Binder design against a DUF11 domain-containing protein from Alphaproteobacteria

Target sequence: MFNYLPRITRIIPAVIASSLLGAAAQADALTSNFSYRIVQPAADGGEELIERSSVRPGEVIQYRIRHENVSDEGLSGIVVMARVPQGASMTFGAQSTSVPAVFEVQAEMDPEQDGLEWSSLPAMRRVAGADGRMTQEPLPESEVTAVRWVLTEPLPAGESALNTYRVRVN

Starting minibinder: MDDDDDLVLAADQTLVLTIDFGSLLDPSLSVRARVFNDDGEVVGERIFYFPIEEDEDGNPYPPREATFRLRRRRR

The predicted pose of the binder on its target:
């Protein structure tokens, strides 16, 4: 048995569903995946992420958002935005991204201006002092209503943006 | 299906994807996709809602993991 050649056994994609209907003019551009986990101390002094359907006051939730560019071209002008649930406080500095981006938080930051504002961290707010003069102070984590990542470069074809942030249940 | 209006994203436009996990007492999962022109006006919008799951006691919760696809028209 000296003539055995190694064969590359490859699973060729056998799913060909288009032969009956002809080619569609539409294609997927973005596939997204979302998840959340509870953050708890691990026995080794690090952290573990657990699945649970309910949350309790004082627990930390990590939200995970992944967007994959499944098209054959780069995607420019992408902004990933996520709301902070009522009853939870943003954990500043616990956010992450896998791509070049500017991270910002949304809150009421100026009571003399209608609506909510966006700011990078560290964020400030204006408040009236005891004498009625406006002063600035650090934005409390409990005031954050949303977060966003403004991508500063195109998301290349076939690549993903992975963004995470944490909140604490009040 | 043939009348599904896919979002059109031109090169000079901005796509904002907003994820909403609902409230801690009334959980949900939705994604709003908005396309803005360079004047800041919304020129396309789709909202995707995901089914709520239940635990063993029948308490509702959002999916711990969900996937959606955004499609666009090609020439």
């Amino acid at each position: 048995m000296f003539n055995y050649l190694p064969r590359i056994t490859r699973i060729i994609p056998a799913v060909i569903a288009s032969s009956l209907l002809g080619a569609a003019a539409q294609a997927d551009a973005l596939t997204s995946n979302f998840s959340y986990r509870i953050v708890q101390p691990a026995a080794d002094g690090g952290e573990e992420l657990i699945e649970r359907s309910s949350v309790r006051p004082g627990e930390v939730i990590q939200y995970r958002i992944r967007h994959e560019n499944v098209s054959d071209e780069g995607l420019s002008g992408i902004v990933v935005m996520a709301r902070v649930p009522q009853g939870a406080s943003m954990t500043f500095g616990a956010q992450s991204t896998s791509v070049p981006a500017v991270f910002e938080v949304q809150a009421e930051m100026d009571p003399e201006q209608d609506g909510l504002e966006w700011s990078s961290l560290p964020a400030m707010r204006r408040v009236a002092g005891a004498d009625g003069r406006m002063t600035q102070e650090p934005l409390p984590e409990s005031e954050v209503t949303a977060v966003r990542w403004v991508l500063t470069e195109p998301l290349p074809a076939g690549e993903s943006a992975l963004n995470t942030y944490r909140v604490r249940v009040n | 299906m043939d009348d599904d209006d896919d979002l059109v994203l031109a090169a000079d436009q901005t796509l904002v994807l907003t994820i909403d996990f609902g409230s801690l007492l009334d959980p949900s999962l939705s994604v709003r996709a908005r396309v803005f022109n360079d004047d800041g006006e919304v020129v396309g919008e789709r909202i995707f809602y995901f089914p709520i799951e239940e635990d063993e006691d029948g308490n509702p919760y959002p999916p711990r993991e969900a996937t959606f696809r955004l499609r666009r028209r090609r020439r």

All structures and binding outcomes here are computed predictions, with no experimental measurements behind them.

1. With V16F, L24F and L70R, computed binding fell far below that of the starting design, which remained the baseline. The variant could not be placed reliably on the target. In the baseline, binder Val16 lay against target Val79 and Met81, Leu24 rested on target Gly87 and Val169, and Leu70 made backbone hydrogen bonds to target Ala29 and Leu30. Extra bulk or charge may have disturbed these sites, but the swaps could not be judged separately.

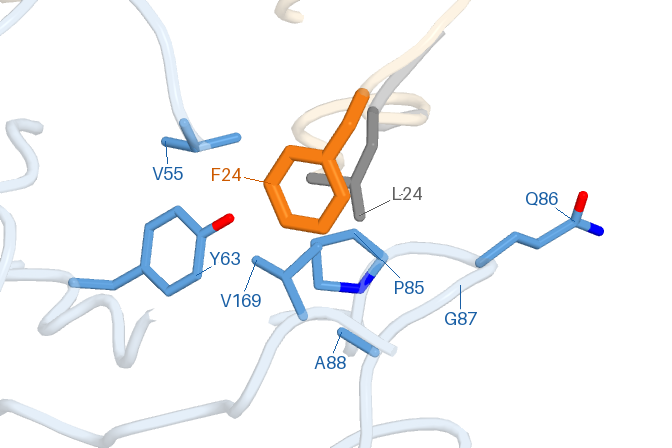
L24F near target Pro85, Gly87 and Val169, with the old side chain in gray, the new one in orange and target residues in blue. The close-ups each come from a single predicted structure, whose polar contacts are dashed; the text counts only contacts that most of the models share.

2. The variant carrying Q13F, F21D and R64L was predicted to bind far worse. Binder Leu64 kept the arginine's contacts with target Tyr36 and Glu51, and position 13 stayed peripheral. In the loop at 21, Asp hydrogen-bonded to target Tyr63, where Phe had laid its ring. The binder moved, and its Val31 and Phe68 came away from target Phe34. A charge plausibly suited this aromatic patch poorly, even with a hydrogen bond.

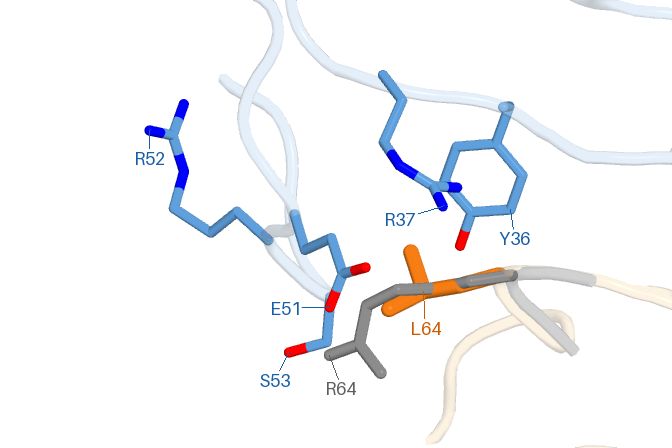
R64L beside target Tyr36, Glu51 and Ser53.

3. T67R, F68Y and R72V, all on the binder's last strand, had a large positive predicted effect and were carried forward as the new baseline. Binder Arg67 leaned on target Asn33, to which Thr had hydrogen-bonded. Tyr68 kept the backbone pairing with target Ser32 and added hydrogen bonds to Ser32 and His67, as its hydroxyl allows. Val72 only grazed target Ala29, giving up the arginine's salt bridge to target Glu73. Polar links to target Gln26 and Asp28 also disappeared, so those were apparently dispensable. No single swap could be credited.

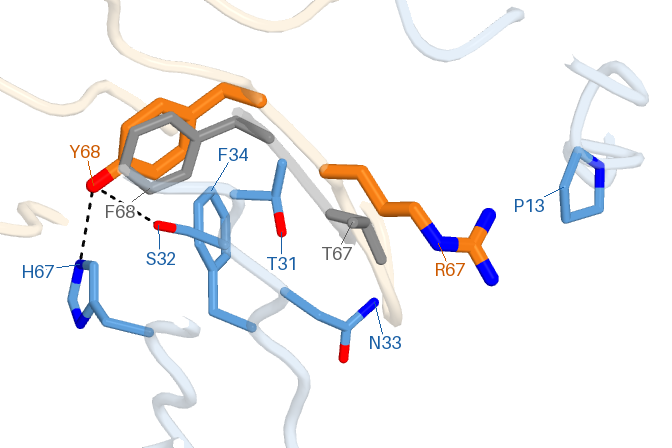
F68Y and T67R with target Ser32, Asn33, Phe34 and His67.

4. Combining Q13L, F21D and L24V gave what was expected to be a much weaker binder. No trustworthy complex emerged. In the baseline, binder Gln13 was marginal, but Phe21 touched target Phe34 and Tyr63, and Leu24 nestled against target Pro85, Gly87, Ala88 and Val169. F21D had now appeared in two large losses, suggesting a need for a nonpolar group there, although neither variant isolated it.

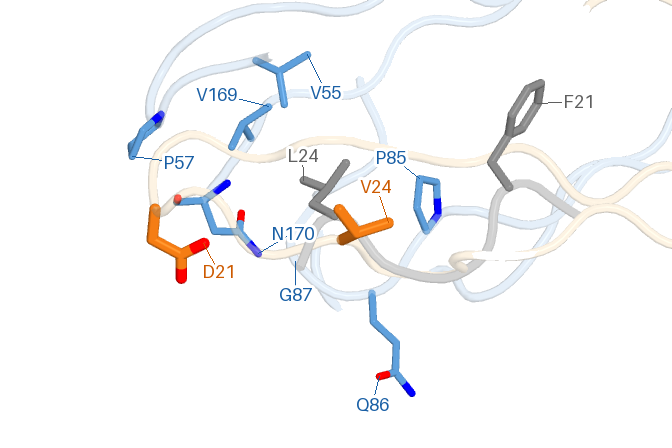
L24V and F21D, laid onto the earlier design's pose, near target Val55, Pro85, Gly87 and Val169.

5. Computed binding went down with L17I, E65P and Y68F. Binder Ile17 kept the leucine's contact with target His67 and its backbone pairing with target Val79 and Met81. Phe68 lost the tyrosine's side-chain hydrogen bonds. Pro65 gave up the glutamate's contact with target Ser35 and salt bridge to target Arg37, while nearby binder Pro62 and Arg64 lost their backbone bonds to target Tyr36. Proline restricts the backbone and lacks an amide hydrogen, so it may have distorted this stretch of strand.

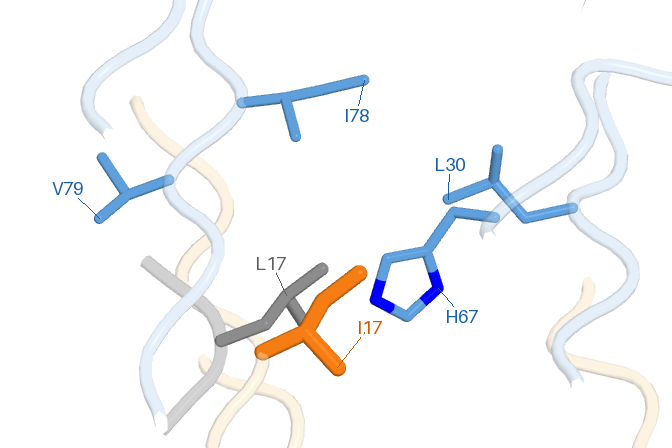
L17I among target Leu30, His67, Ile78 and Val79.

6. L24N, P62A and R67H were together predicted to be neutral, and the baseline stood. Binder Asn24 gave up most of the leucine's contacts, only brushing target Val55 and Val169. Ala62 retained the backbone bond to target Tyr36 without the proline's packing, and binder His67 sat against target Asn33 as Arg had. The well-seated Leu24 thus seemed less necessary than its contacts implied.

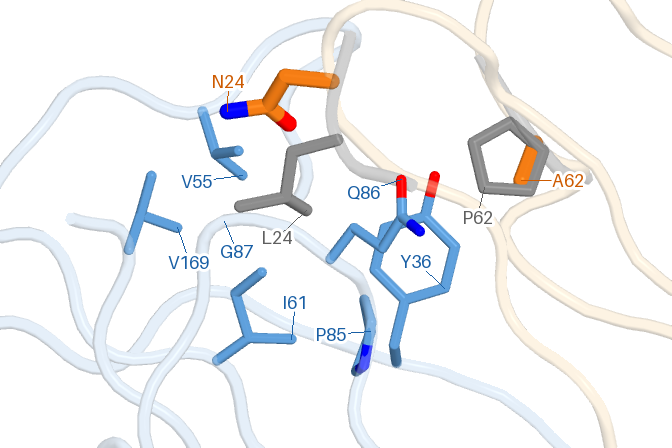
L24N and P62A with target Tyr36, Val55, Pro85 and Val169.

7. The predicted effect of I19L, D20W and V72F was strongly negative. Binder Leu19 kept its strand pairing and reached target Phe34 and Ala82 as well as Ile65. Trp20 still lay against target Arg83 but could not form the aspartate's salt bridge. Phe72 spread over target Asp28, Ala29, Leu30 and Leu75. The binder settled differently, loosening its hold on target Met81 and Gln86. The lost charge pair or the added bulk could have been responsible.

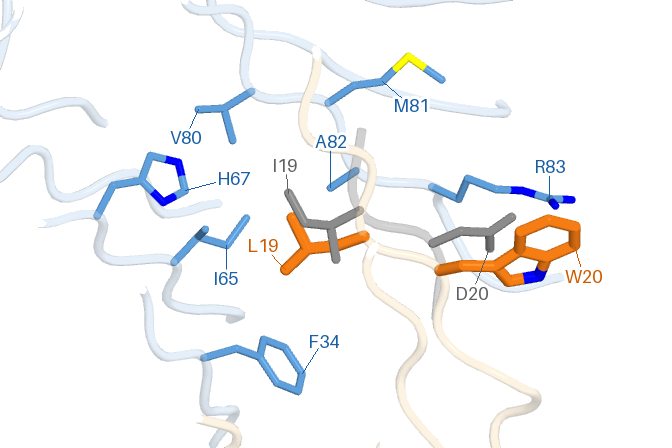
I19L and D20W near target Phe34, Ile65, Met81 and Arg83.

8. A variant with L17I, Y49R and E65P was predicted to bind worse. Binder Ile17 again preserved the leucine's contacts, and position 49 had no lasting contact with the target as either residue. Pro65 once more removed the salt bridge to target Arg37, and the neighboring backbone bonds to target Tyr36 vanished again. This recurrence, with binder Tyr68 intact, pointed toward the proline.

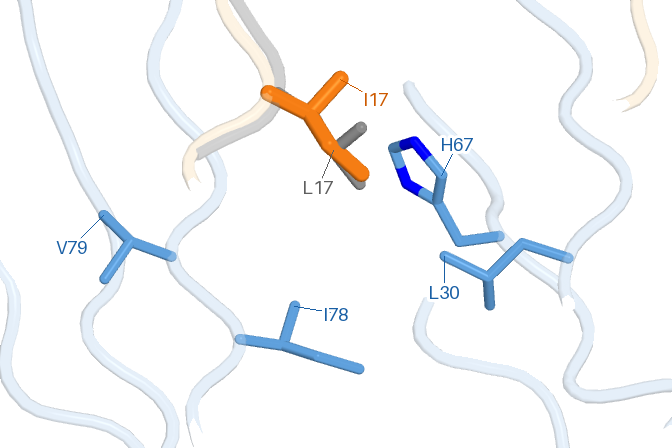
L17I beside target His67, Ile78 and Val79.

9. S28N, R67S and Y68F left computed binding about where it was, and were not adopted. Binder position 28 stayed away from the interface, and Ser67 hydrogen-bonded to target Asn33. Phe68 kept its backbone pairing with target Ser32 but lost the side-chain bonds to Ser32 and His67. Unless the serine compensated, the tyrosine's hydroxyl contributed little, which cautioned against crediting it for the gain in variant 3.

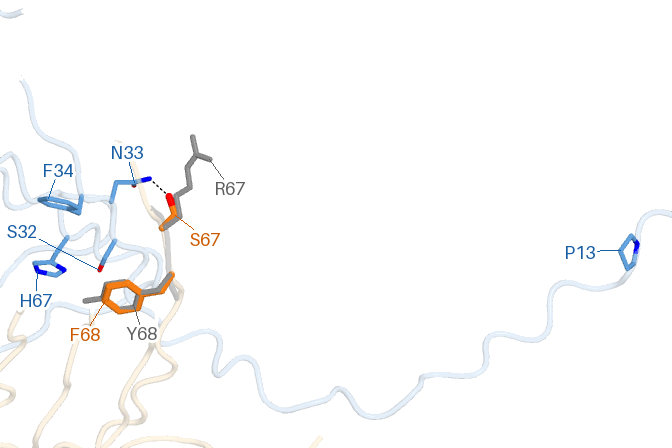
Y68F and R67S near target Ser32, Asn33 and His67.

10. Q13I, E65L and R74Y were predicted to be highly deleterious. Binder Ile13 remained at the fringe, and Tyr74 lost the arginine's faint contacts around target Glu73. Leu65 touched target Asn33 in place of Ser35 and could not pair with Arg37. The binder shifted, and its Ser23 and Leu24 lost contacts with target Gln86 and Gly87. Leucine may have suited the polar surroundings of position 65 poorly, though the other swaps clouded that reading.

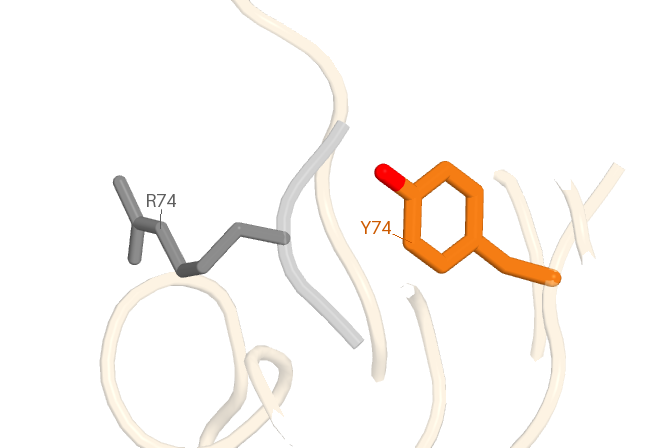
R74Y, with the old binder laid onto the new pose and no target residue close enough to be drawn.

11. With L17I, R71P and R74V, computed binding went up, and this variant became the baseline. Binder Ile17 made the same contacts as Leu, and Pro71 skimmed target Asp28 and Ala29 as Arg had. Val74 now rested against target Glu73. Binder Glu65 exchanged its salt bridge to target Arg37 for a hydrogen bond to Asn33. These modest changes did not clearly explain the gain; replacing two flexible arginines may have steadied the strand's end. Ile17 was evidently acceptable, strengthening the case against E65P in variants 5 and 8.

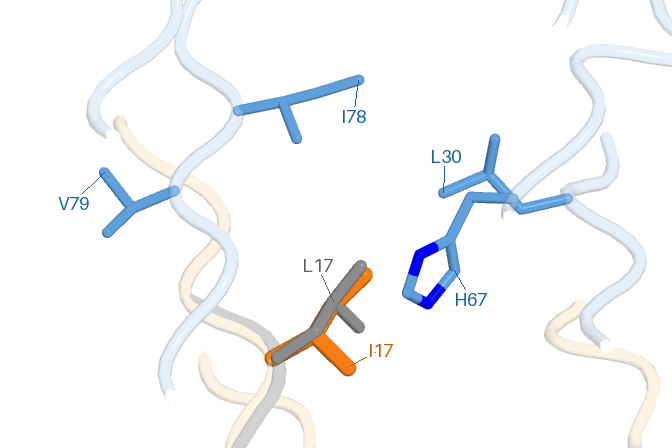
L17I with target Leu30, His67 and Val79.

12. The variant bearing V16S, I17G and Y68D was expected to be a far weaker binder. Its position on the target could not be modelled with confidence. The swaps removed binder Val16 from target Val79, Ile17 from target His67, and the Tyr68 ring from target Ser32 and His67. Glycine and aspartate also tend to be poor strand formers, so both of the binder's pairing strands were probably compromised.

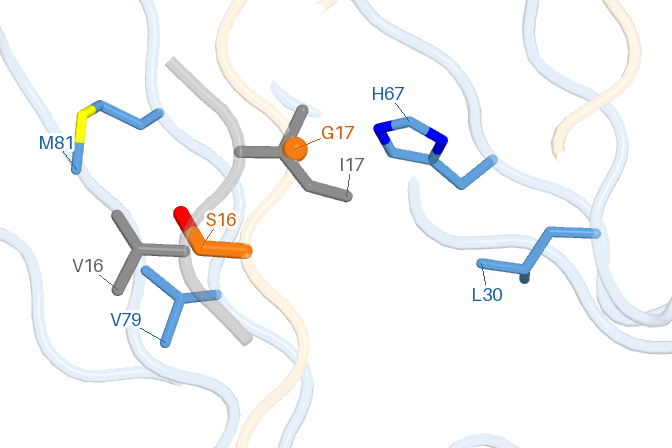
I17G and V16S near target His67, Val79 and Met81.

13. Computed binding dropped sharply with E54V, P60L and E65P. Binder positions 54 and 60 had no persistent target contact before or after. Pro65 still touched target Ser35 but lost the hydrogen bond to Asn33. The binder was displaced, losing backbone bonds to target Tyr36 and Gln86 and bringing its Asp6 near the like-charged target Asp28. Proline at 65 was again the likeliest cause.

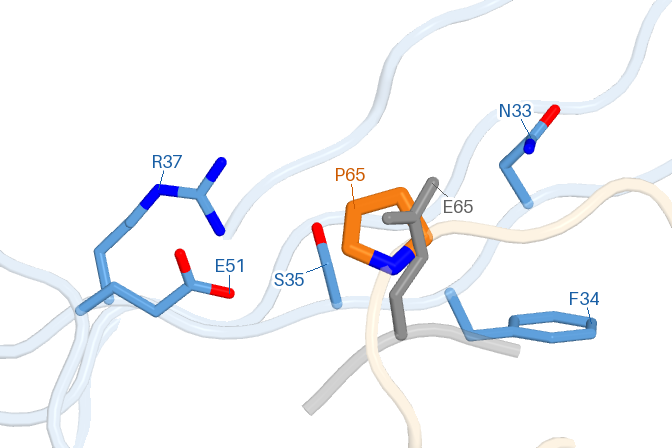
E65P beside target Asn33, Phe34, Ser35 and Arg37.

14. S23H, L24F and V72Y had a negative predicted effect. Binder His23 stayed against target Gln86. Phe24 extended to target Val55 and Ile61 but lost the leucine's backbone bond to Gln86. Tyr72 added contacts with target Asp28, Leu30 and Leu75, plus hydrogen bonds to target Asn69 and Ser71. As in variant 7, an aromatic at 72 touched more of the target without a predicted benefit; the added contacts may not have offset the disturbed loop.

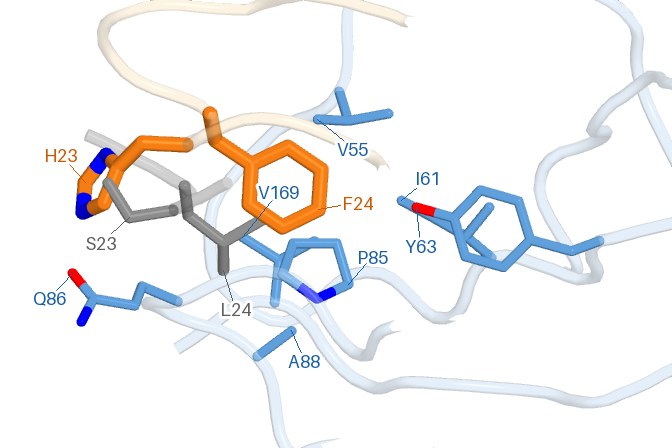
L24F and S23H near target Val55, Ile61, Gln86 and Val169.

15. The combination of L15S, T18W and P71R was predicted to bind much worse. Binder Ser15 kept the backbone bonds to target Gly77 and Val79, Trp18 reached beyond target Met81 to Arg83 and Ala146, and Arg71 remained marginal. The contacts offered little explanation. Arg71 had been present in the previous baseline, so the size of the drop hinted at the lost hydrophobic side chain at 15 or the bulk at 18.

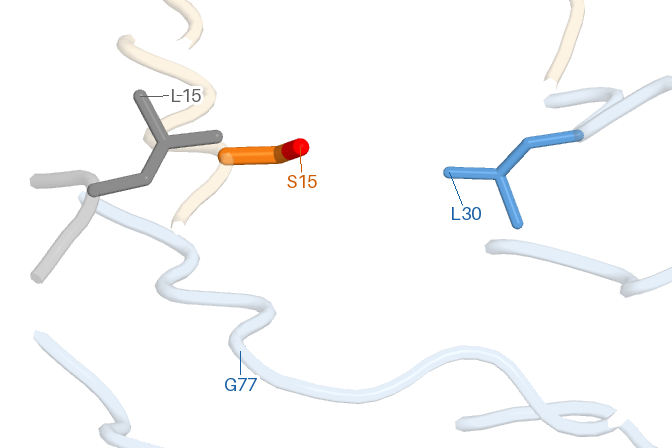
L15S near target Leu30 and Gly77.

16. L9N, S23N and L29I were predicted to be deleterious. Binder Asn9 gained a hydrogen bond to the backbone of target Ser76, and Ile29 touched target Phe34 as Leu had. Asn23 met target Pro85 and bonded to the backbone of Gln86, but binder Gly22 and Leu24 lost their own backbone bonds to that residue. The new side-chain bonds may have been a poor exchange for the loop's original fit.

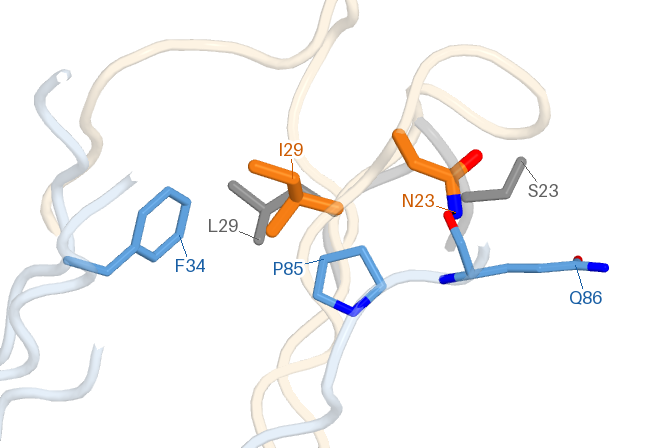
S23N and L29I with target Phe34, Pro85 and Gln86.

17. A11P, I47V and P60L made no appreciable difference to computed binding, and the baseline was kept. None of these binder positions held a lasting target contact, and the only addition was binder Tyr61 against target Ser54. The apparent tolerance of P60L made it an unlikely cause of the loss in variant 13.

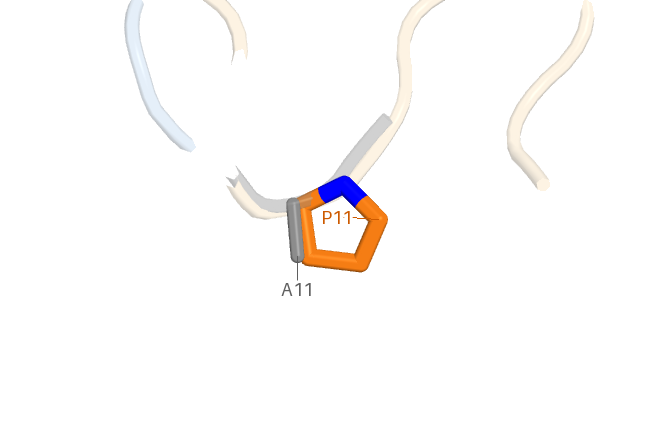
A11P, with no target residue close enough to be drawn.

The best design overall was variant 11, carrying L17I, T67R, F68Y, R71P, R72V and R74V. It was predicted to bind far better than the starting design, with a confidently modelled interface.

Final sequence: MDDDDDLVLAADQTLVITIDFGSLLDPSLSVRARVFNDDGEVVGERIFYFPIEEDEDGNPYPPREARYRLPVRVR

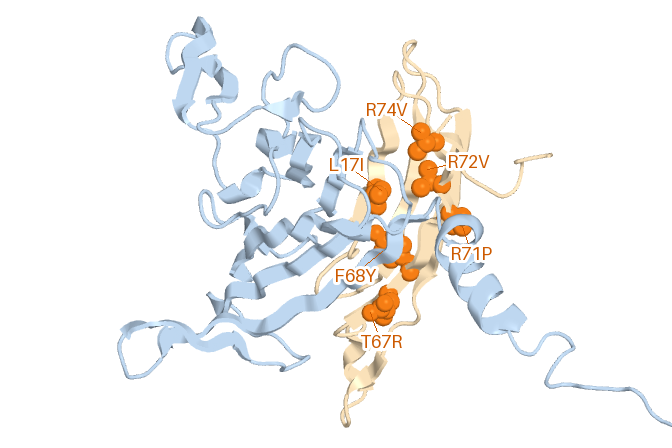
The final complex, with the target in pale blue, the binder in pale orange and side chains that differ from the start as orange spheres.

The predictions favored a binder that paired backbone to backbone along two target strands: binder residues 15 to 19 with target Gly77 to Arg83, and binder residues 64 to 72 with target Tyr36 back to Asp28. Because swaps always came in groups, side-chain preferences remained inferences. The first strand did best with aliphatic residues at 15, 16, 17 and 19, Thr18 against target Met81, and Asp20 opposite target Arg83. Phe21 suited target Phe34 and Tyr63. The second strand did best with Glu65 near target Asn33 and Ser35, Tyr or Phe at 68, and compact Pro71, Val72 and Val74. Position 67 accepted Arg, His or Ser, and position 24 accepted Leu or Asn.

The predictions argued most consistently against proline at binder position 65 and aspartate at 21. They also disfavored variants that stripped the side chains at 15 to 17, enlarged Ser23, or put bulky aromatics at 16, 18, 20, 24 or 72. Preserving the strand pairing appeared to matter more than adding contacts.